Researcher: The target is a DUF1659 domain-containing protein from Clostridium, possibly just one domain of it: MPAETSLVSKSLILEIENGTKSSGEILYRKKTFSGLNPNATPEDLLVVAKAIKAVLADNTGRFLESDLSELIEV

The starting binder is a nanobody, numbered sequentially rather than by an antibody scheme: QVQLQESGGGLVQAGGSLRLSCAVSGISVSYAVVYWYRQAPGKQRELVAIIIGGSPTEYADSAKGRFTISRDNTKNTVYLQMDNLKPEDTAVYYCNAYYDRTEYWGQGTQVTVSS

A model of the two together, with the target as the first chain:
Amino acid sequence: MPAETSLVSKSLILEIENGTKSSGEILYRKKTFSGLNPNATPEDLLVVAKAIKAVLADNTGRFLESDLSELIEV
Amino acid sequence: QVQLQESGGGLVQAGGSLRLSCAVSGISVSYAVVYWYRQAPGKQRELVAIIIGGSPTEYADSAKGRFTISRDNTKNTVYLQMDNLKPEDTAVYYCNAYYDRTEYWGQGTQVTVSS
Repeated sequence: MPAETSLVSKSLILEIENGTKSSGEILYRKKTFSGLNPNATPEDLLVVAKAIKAVLADNTGRFLESDLSELIEV
Repeated sequence: QVQLQESGGGLVQAGGSLRLSCAVSGISVSYAVVYWYRQAPGKQRELVAIIIGGSPTEYADSAKGRFTISRDNTKNTVYLQMDNLKPEDTAVYYCNAYYDRTEYWGQGTQVTVSS
């Protein structure tokens, strides 16, 4: 049966340093910023992520985009 | 045309409070990232607070516990509530909005904290 997706929400996730393993590997926790413009581009998300990083005390890891989409039978 | 207009600055005694407003026209604050910056004489402009869509607010260390950023979507306005003000908070405060690859700035409002 035919199906489509419809974007419901867009979120930005920053990895924040949260200790190390005994091996020395850096551990990260994730912090999510929801309610972003559904039409935001990757460039927009990076601008926002860097601004957030600038006020955080901890070092950051990756910047991630999380999109939630509805599955729709058509 | 997108416009940002700050208000609410003024002279206040140390330990006092002020609420700054950033009235926004031309874009919806619901989907913008809005920042408060400040610049003291002879110092670099510094980021104070960020509010993002439906996300929790973030603050610079110098503002944590004393300042609160908030948004009223029905008035399309962002606020900075500043409590327990100190002379080192004296600066021109600017609001800045980022929306659709474009950055918009207000003209600034002076905050002066006397000892």

How does it sit?

Modeller: Every structure and outcome here is computed, not measured. The binder covers a target helix, a strand and the loop between them. Along the helix, binder V33, Y35, L47 and I50 lie against target V48, A51, V55 and I52. In CDR2, binder I52 nestles among target F33, L36, V48 and I52, S55 hydrogen-bonds to target S34, and E58 pairs with target K31. CDR1's Y31 rests on target N37 and P38, while CDR3's Y98, D100 and R101 surround target D44.

Researcher: What happens to affinity with S55L, in CDR2?

Modeller: Predicted affinity falls. The serine touches target F33 and hydrogen-bonds to S34, with its side chain as well as its backbone. Leucine is bulkier and has no hydroxyl, which may spoil that fit. The mutant has no reliable docked position, so the starting design remains the incumbent.

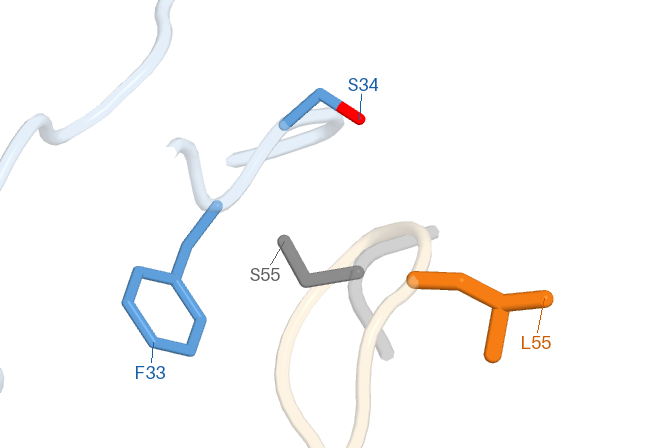
S55L near target F33 and S34, with the old side chain gray, the new one orange and target residues blue. The close-ups each come from a single predicted structure, whose polar contacts are dashed; the text goes by what most predictions agree on, which may be fewer bonds.

Researcher: Is binding increased, decreased or unchanged by P56D, next door?

Modeller: Increased, by prediction. Proline only grazes target K31, T32 and F33. Aspartate settles against F33 and hydrogen-bonds to both the backbone and side chain of S34. Binder S55 gives up its F33 contact and a bond to S34, so the aspartate seems to take over gripping the strand. P56D carries forward.

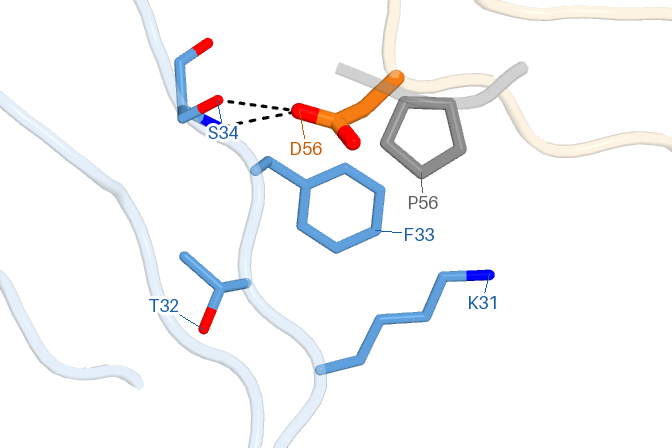
P56D beside target K31, T32, F33 and S34.

Researcher: D100L, in CDR3: keep or toss?

Modeller: Keep; modelled binding improves. The aspartate sits close to target D44, negative charge against negative charge. Leucine removes that pairing and leans on N37 and N39 in the target's loop. Both the relief and the new contact could contribute. The incumbent is now P56D+D100L.

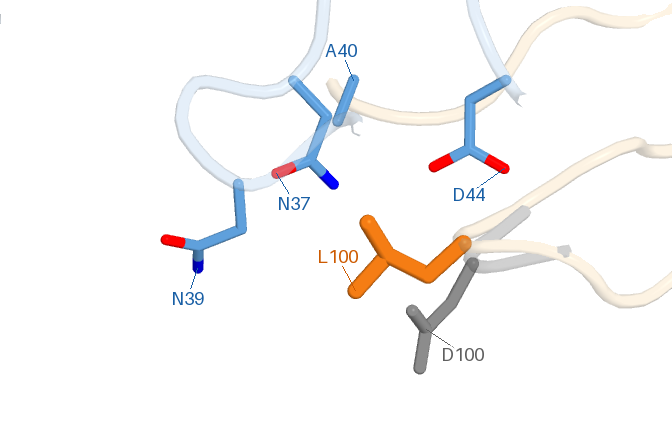
D100L with target N37, N39, A40 and D44.

Researcher: Would V33Y, in CDR1, bind weaker or stronger than the incumbent?

Modeller: Much weaker, the prediction says. Valine contacts target V48, and tyrosine reaches D44 as well. But binder I52 trades target I52 for V48, D56 loses a bond to target S34, and L100 leaves target N37. The ring is probably too large and displaces the surrounding interface.

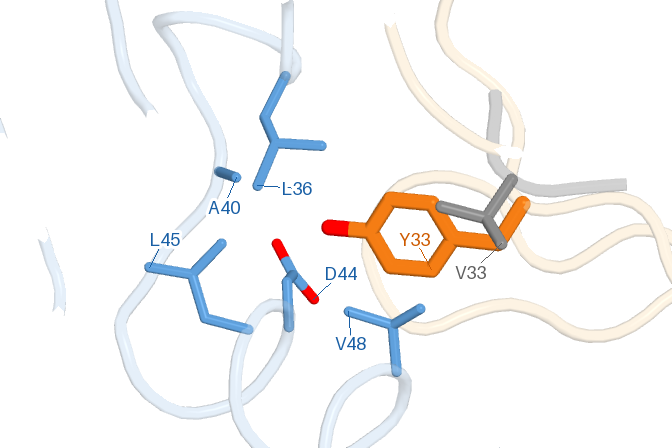
V33Y among target L36, A40, D44, L45 and V48.

Researcher: How does affinity respond to R101F, in CDR3?

Modeller: It is predicted to fall. The backbone hydrogen bond to target D44 survives, and the ring adds contact with T41 and D44. However, a positive charge disappears from beside an acidic residue, which may cost more than the ring gains.

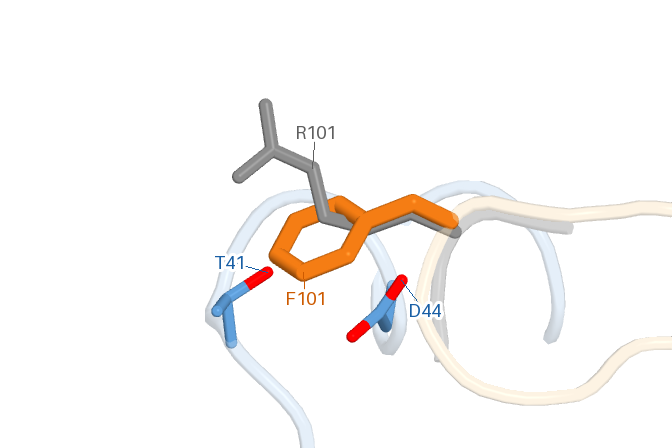
R101F next to target T41 and D44.

Researcher: How would you classify L100G?

Modeller: Computed binding is sharply decreased. Glycine has no side chain to lay against target N37 and N39, and it may also loosen CDR3. The complex can no longer be placed with confidence. Apparently, just avoiding a negative charge here is not enough.

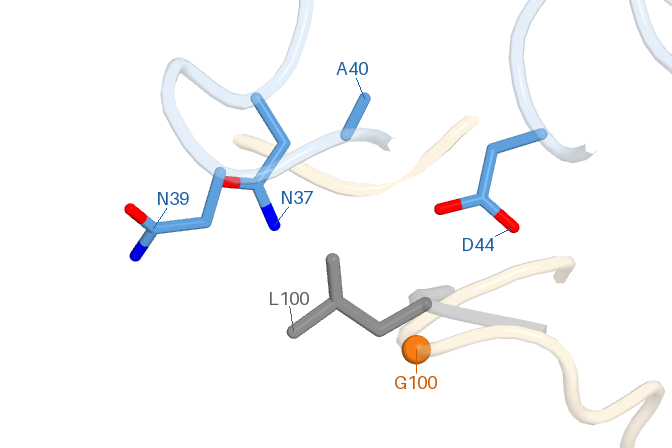
L100G with target N37, N39, A40 and D44.

Researcher: Keep or toss G54K, in CDR2?

Modeller: Toss; predicted binding worsens. Both residues make a backbone hydrogen bond to target S34, and lysine adds nothing new. Elsewhere, binder D56 loses a bond to S34, Y98 loses its bond to target D44, and L100 slips off target N37. That suggests a shifted fit, though the cause is unclear.

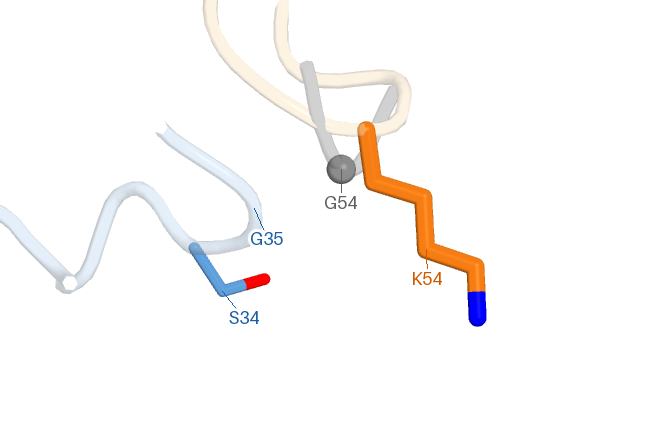
G54K beside target S34 and G35.

Researcher: Is the binder's I52G weaker or stronger?

Modeller: Weaker, as modelled. The isoleucine fills a hydrophobic patch formed by target F33, L36 and I52, whereas glycine merely brushes F33 and S34. Binder T57 gains a backbone hydrogen bond to target K31, but that apparently cannot repay the lost nonpolar contact.

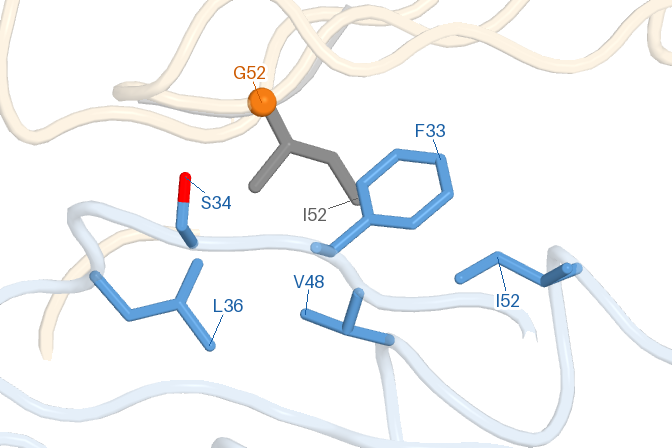
Binder I52G facing target F33, S34, L36, V48 and I52.

Researcher: What does R101Y do to affinity?

Modeller: Predicted affinity drops. Tyrosine preserves the backbone bond to target D44, and both touches and hydrogen-bonds to T41 and E43. As with phenylalanine, added contacts bring no benefit. The likely common cause is losing arginine's charge near the target's acidic E43 and D44.

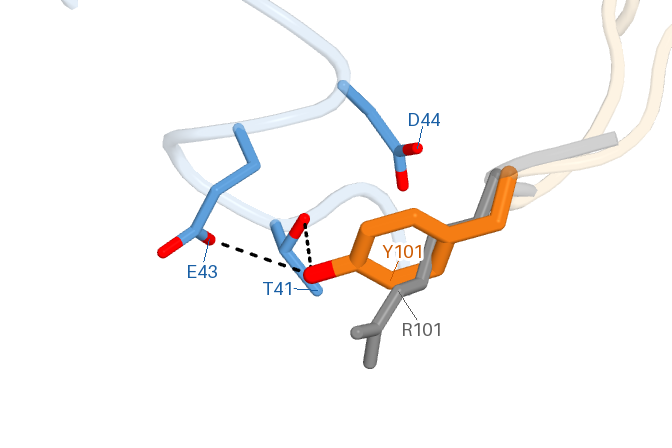
R101Y with target T41, E43 and D44.

Researcher: Y98M, in CDR3: increased, decreased or unchanged?

Modeller: Greatly decreased, in the prediction. Tyrosine lies against target D44 and V47 and hydrogen-bonds to D44. Methionine offers neither a flat ring nor a hydroxyl, and no dependable binding arrangement emerges. Tyrosine looks like an anchor, though this swap cannot tell us which feature matters more.

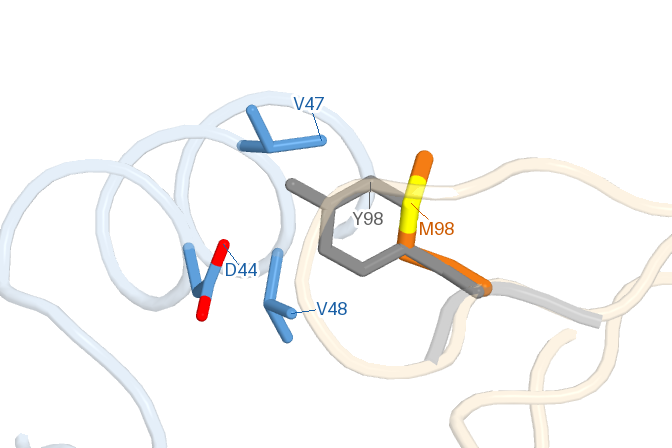
Y98M near target D44, V47 and V48.

Researcher: And L100M, keep or toss?

Modeller: Toss; binding is expected to worsen. Methionine still reaches target N39 but misses N37, and binder D56 loses a bond to target S34. Leucine's branched shape probably fits this loop better than an unbranched chain of similar size.

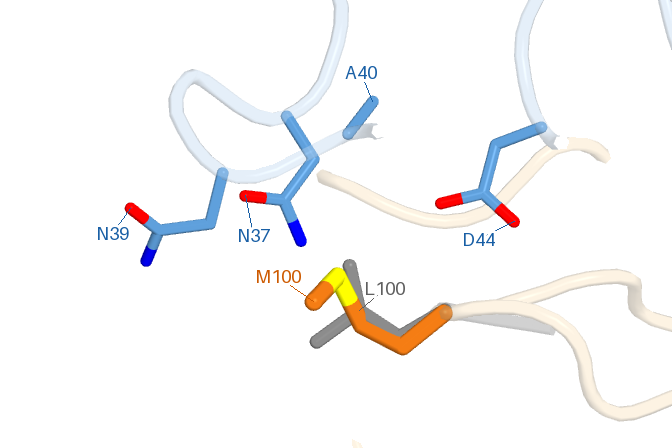
L100M with target N37, N39, A40 and D44.

Researcher: Would D56A bind weaker or stronger?

Modeller: Weaker, by prediction. Alanine retains contact with target F33 but makes neither hydrogen bond to S34, and binder L47 loses a contact with target A51. This suggests that aspartate's earlier gain owes something to its polar bonds, beyond simply replacing proline.

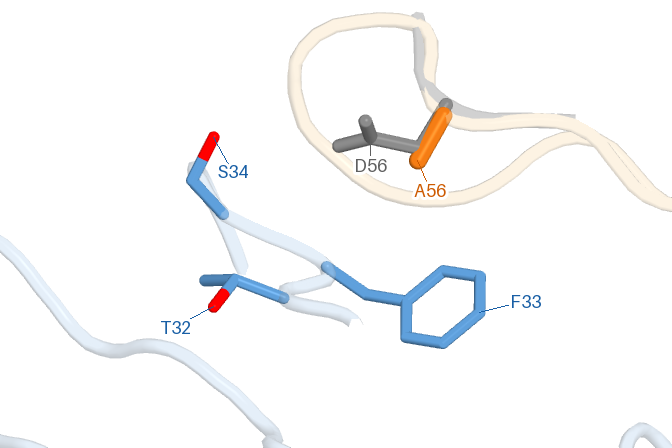
D56A beside target T32, F33 and S34.

Researcher: What happens to affinity with E58V, in CDR2?

Modeller: Computed affinity rises. Glutamate forms a salt bridge with target K31 and touches F33 and L56. Valine gives up the bridge and tucks against target F33, I52 and V55. Exposed salt bridges often contribute little, and extending the hydrophobic cluster seems worth more. The incumbent becomes P56D+E58V+D100L.

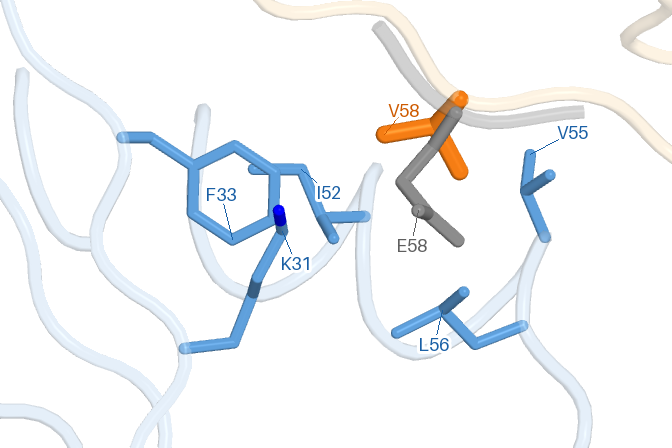
E58V among target K31, F33, I52, V55 and L56.

Researcher: Which way does L100H move binding?

Modeller: Predicted binding is strongly decreased. Histidine loses leucine's contacts with target N37 and N39 and only skims D44. A polar ring might seem a natural partner for asparagines, but, as with glycine and methionine, leucine's shape appears hard to replace.

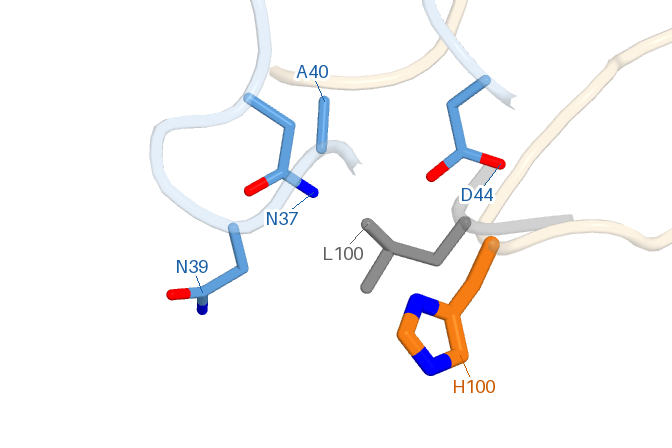
L100H with target N37, N39, A40 and D44.

Researcher: Do we keep or toss I50T, in CDR2?

Modeller: Toss; modelled binding is far worse. Isoleucine rests on target A51 and I52, while the smaller, polar threonine holds no lasting contact. Binder Y31 and Y98 pick up target L36 and V48 respectively, but binder I52 leaves L36 and D56 loses a bond to target S34. This helix face seems to need nonpolar bulk here.

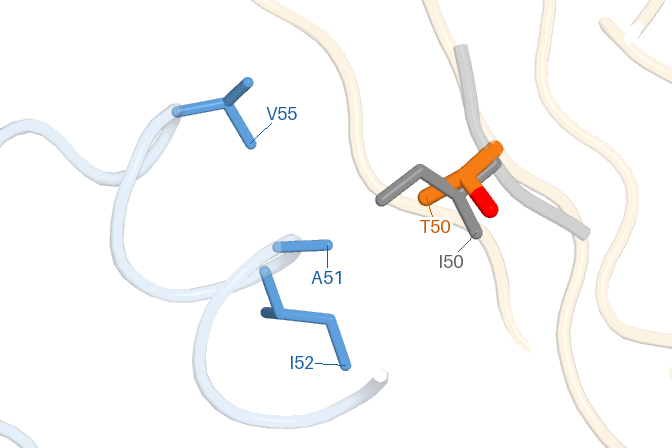
I50T facing target A51, I52 and V55.

Researcher: Weaker or stronger with Y31L, in CDR1?

Modeller: Stronger, according to the prediction. Leucine keeps tyrosine's contact with target N37 and the backbone hydrogen bond to it. It drops target P38, and binder I52 loses touch with target I52, so the contacts don't explain the gain. Y31L joins the incumbent.

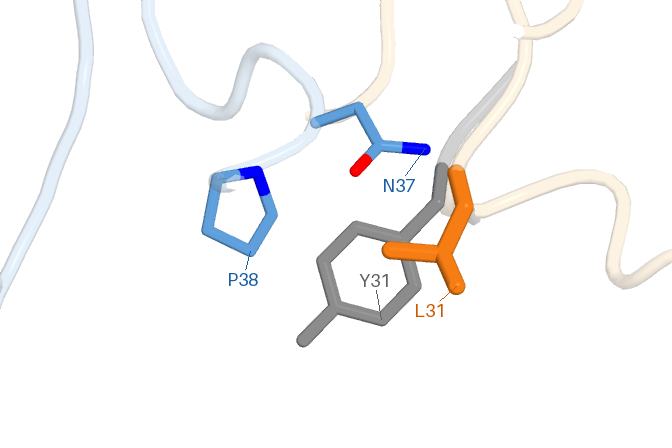
Y31L beside target N37 and P38.

Researcher: How does affinity change with G54R, in CDR2?

Modeller: Predicted affinity holds about steady. The backbone bond to target S34 persists, and binder Y98 gains target V48. Meanwhile, binder I50 leaves target A51, L100 leaves target N37, and D56 loses a bond to target S34. Like lysine, arginine adds no contact of its own, and why it fares differently on this incumbent is unclear. Glycine stays.

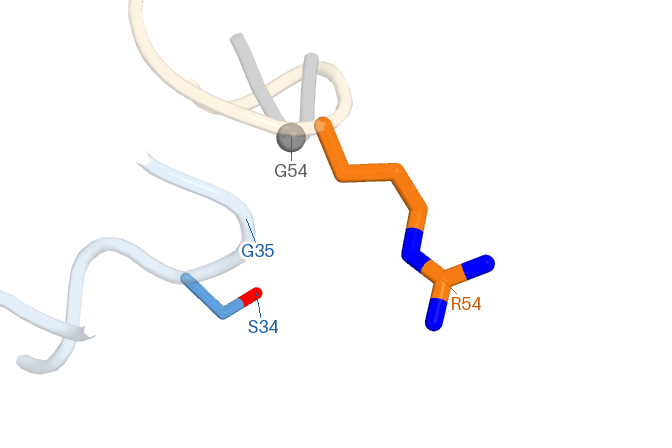
G54R beside target S34 and G35.

Researcher: Which design is best overall?

Modeller: Y31L+P56D+E58V+D100L, which has a confidently modelled interface and is predicted to bind far better than the start: QVQLQESGGGLVQAGGSLRLSCAVSGISVSLAVVYWYRQAPGKQRELVAIIIGGSDTVYADSAKGRFTISRDNTKNTVYLQMDNLKPEDTAVYYCNAYYLRTEYWGQGTQVTVSS

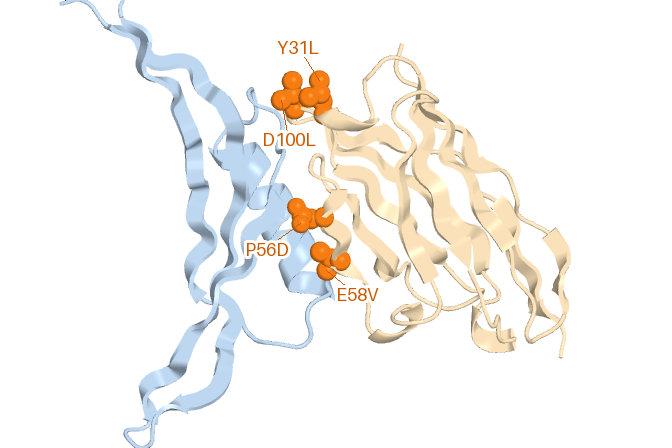
The whole final complex, with the target pale blue, the binder pale orange and side chains that differ from the start as orange spheres.

Researcher: What does this target want from a binder?

Modeller: The predictions favor a hydrophobic centre of modestly sized side chains. Binder V33, I50, I52 and V58, alongside Y35 and L47, cover the target's helix face and neighbouring F33 and L36. At the strand, they favor aspartate at binder 56 bonding to target S34, with serine retained at 55 and no reason to replace glycine at 54. Against the loop around target N37, they favor leucine at binder 31 and 100. Target D44 is best met by binder Y98 and R101, and in the final model that arginine forms a salt bridge with D44 and hydrogen-bonds to target T41.

They disfavor an acidic residue at binder 100, added bulk at 33 or 55, smaller side chains at 50 or 52, methionine at 98, and aromatic replacements at 101. Extra contacts alone are a poor guide here, since matching shape and charge appears to matter more.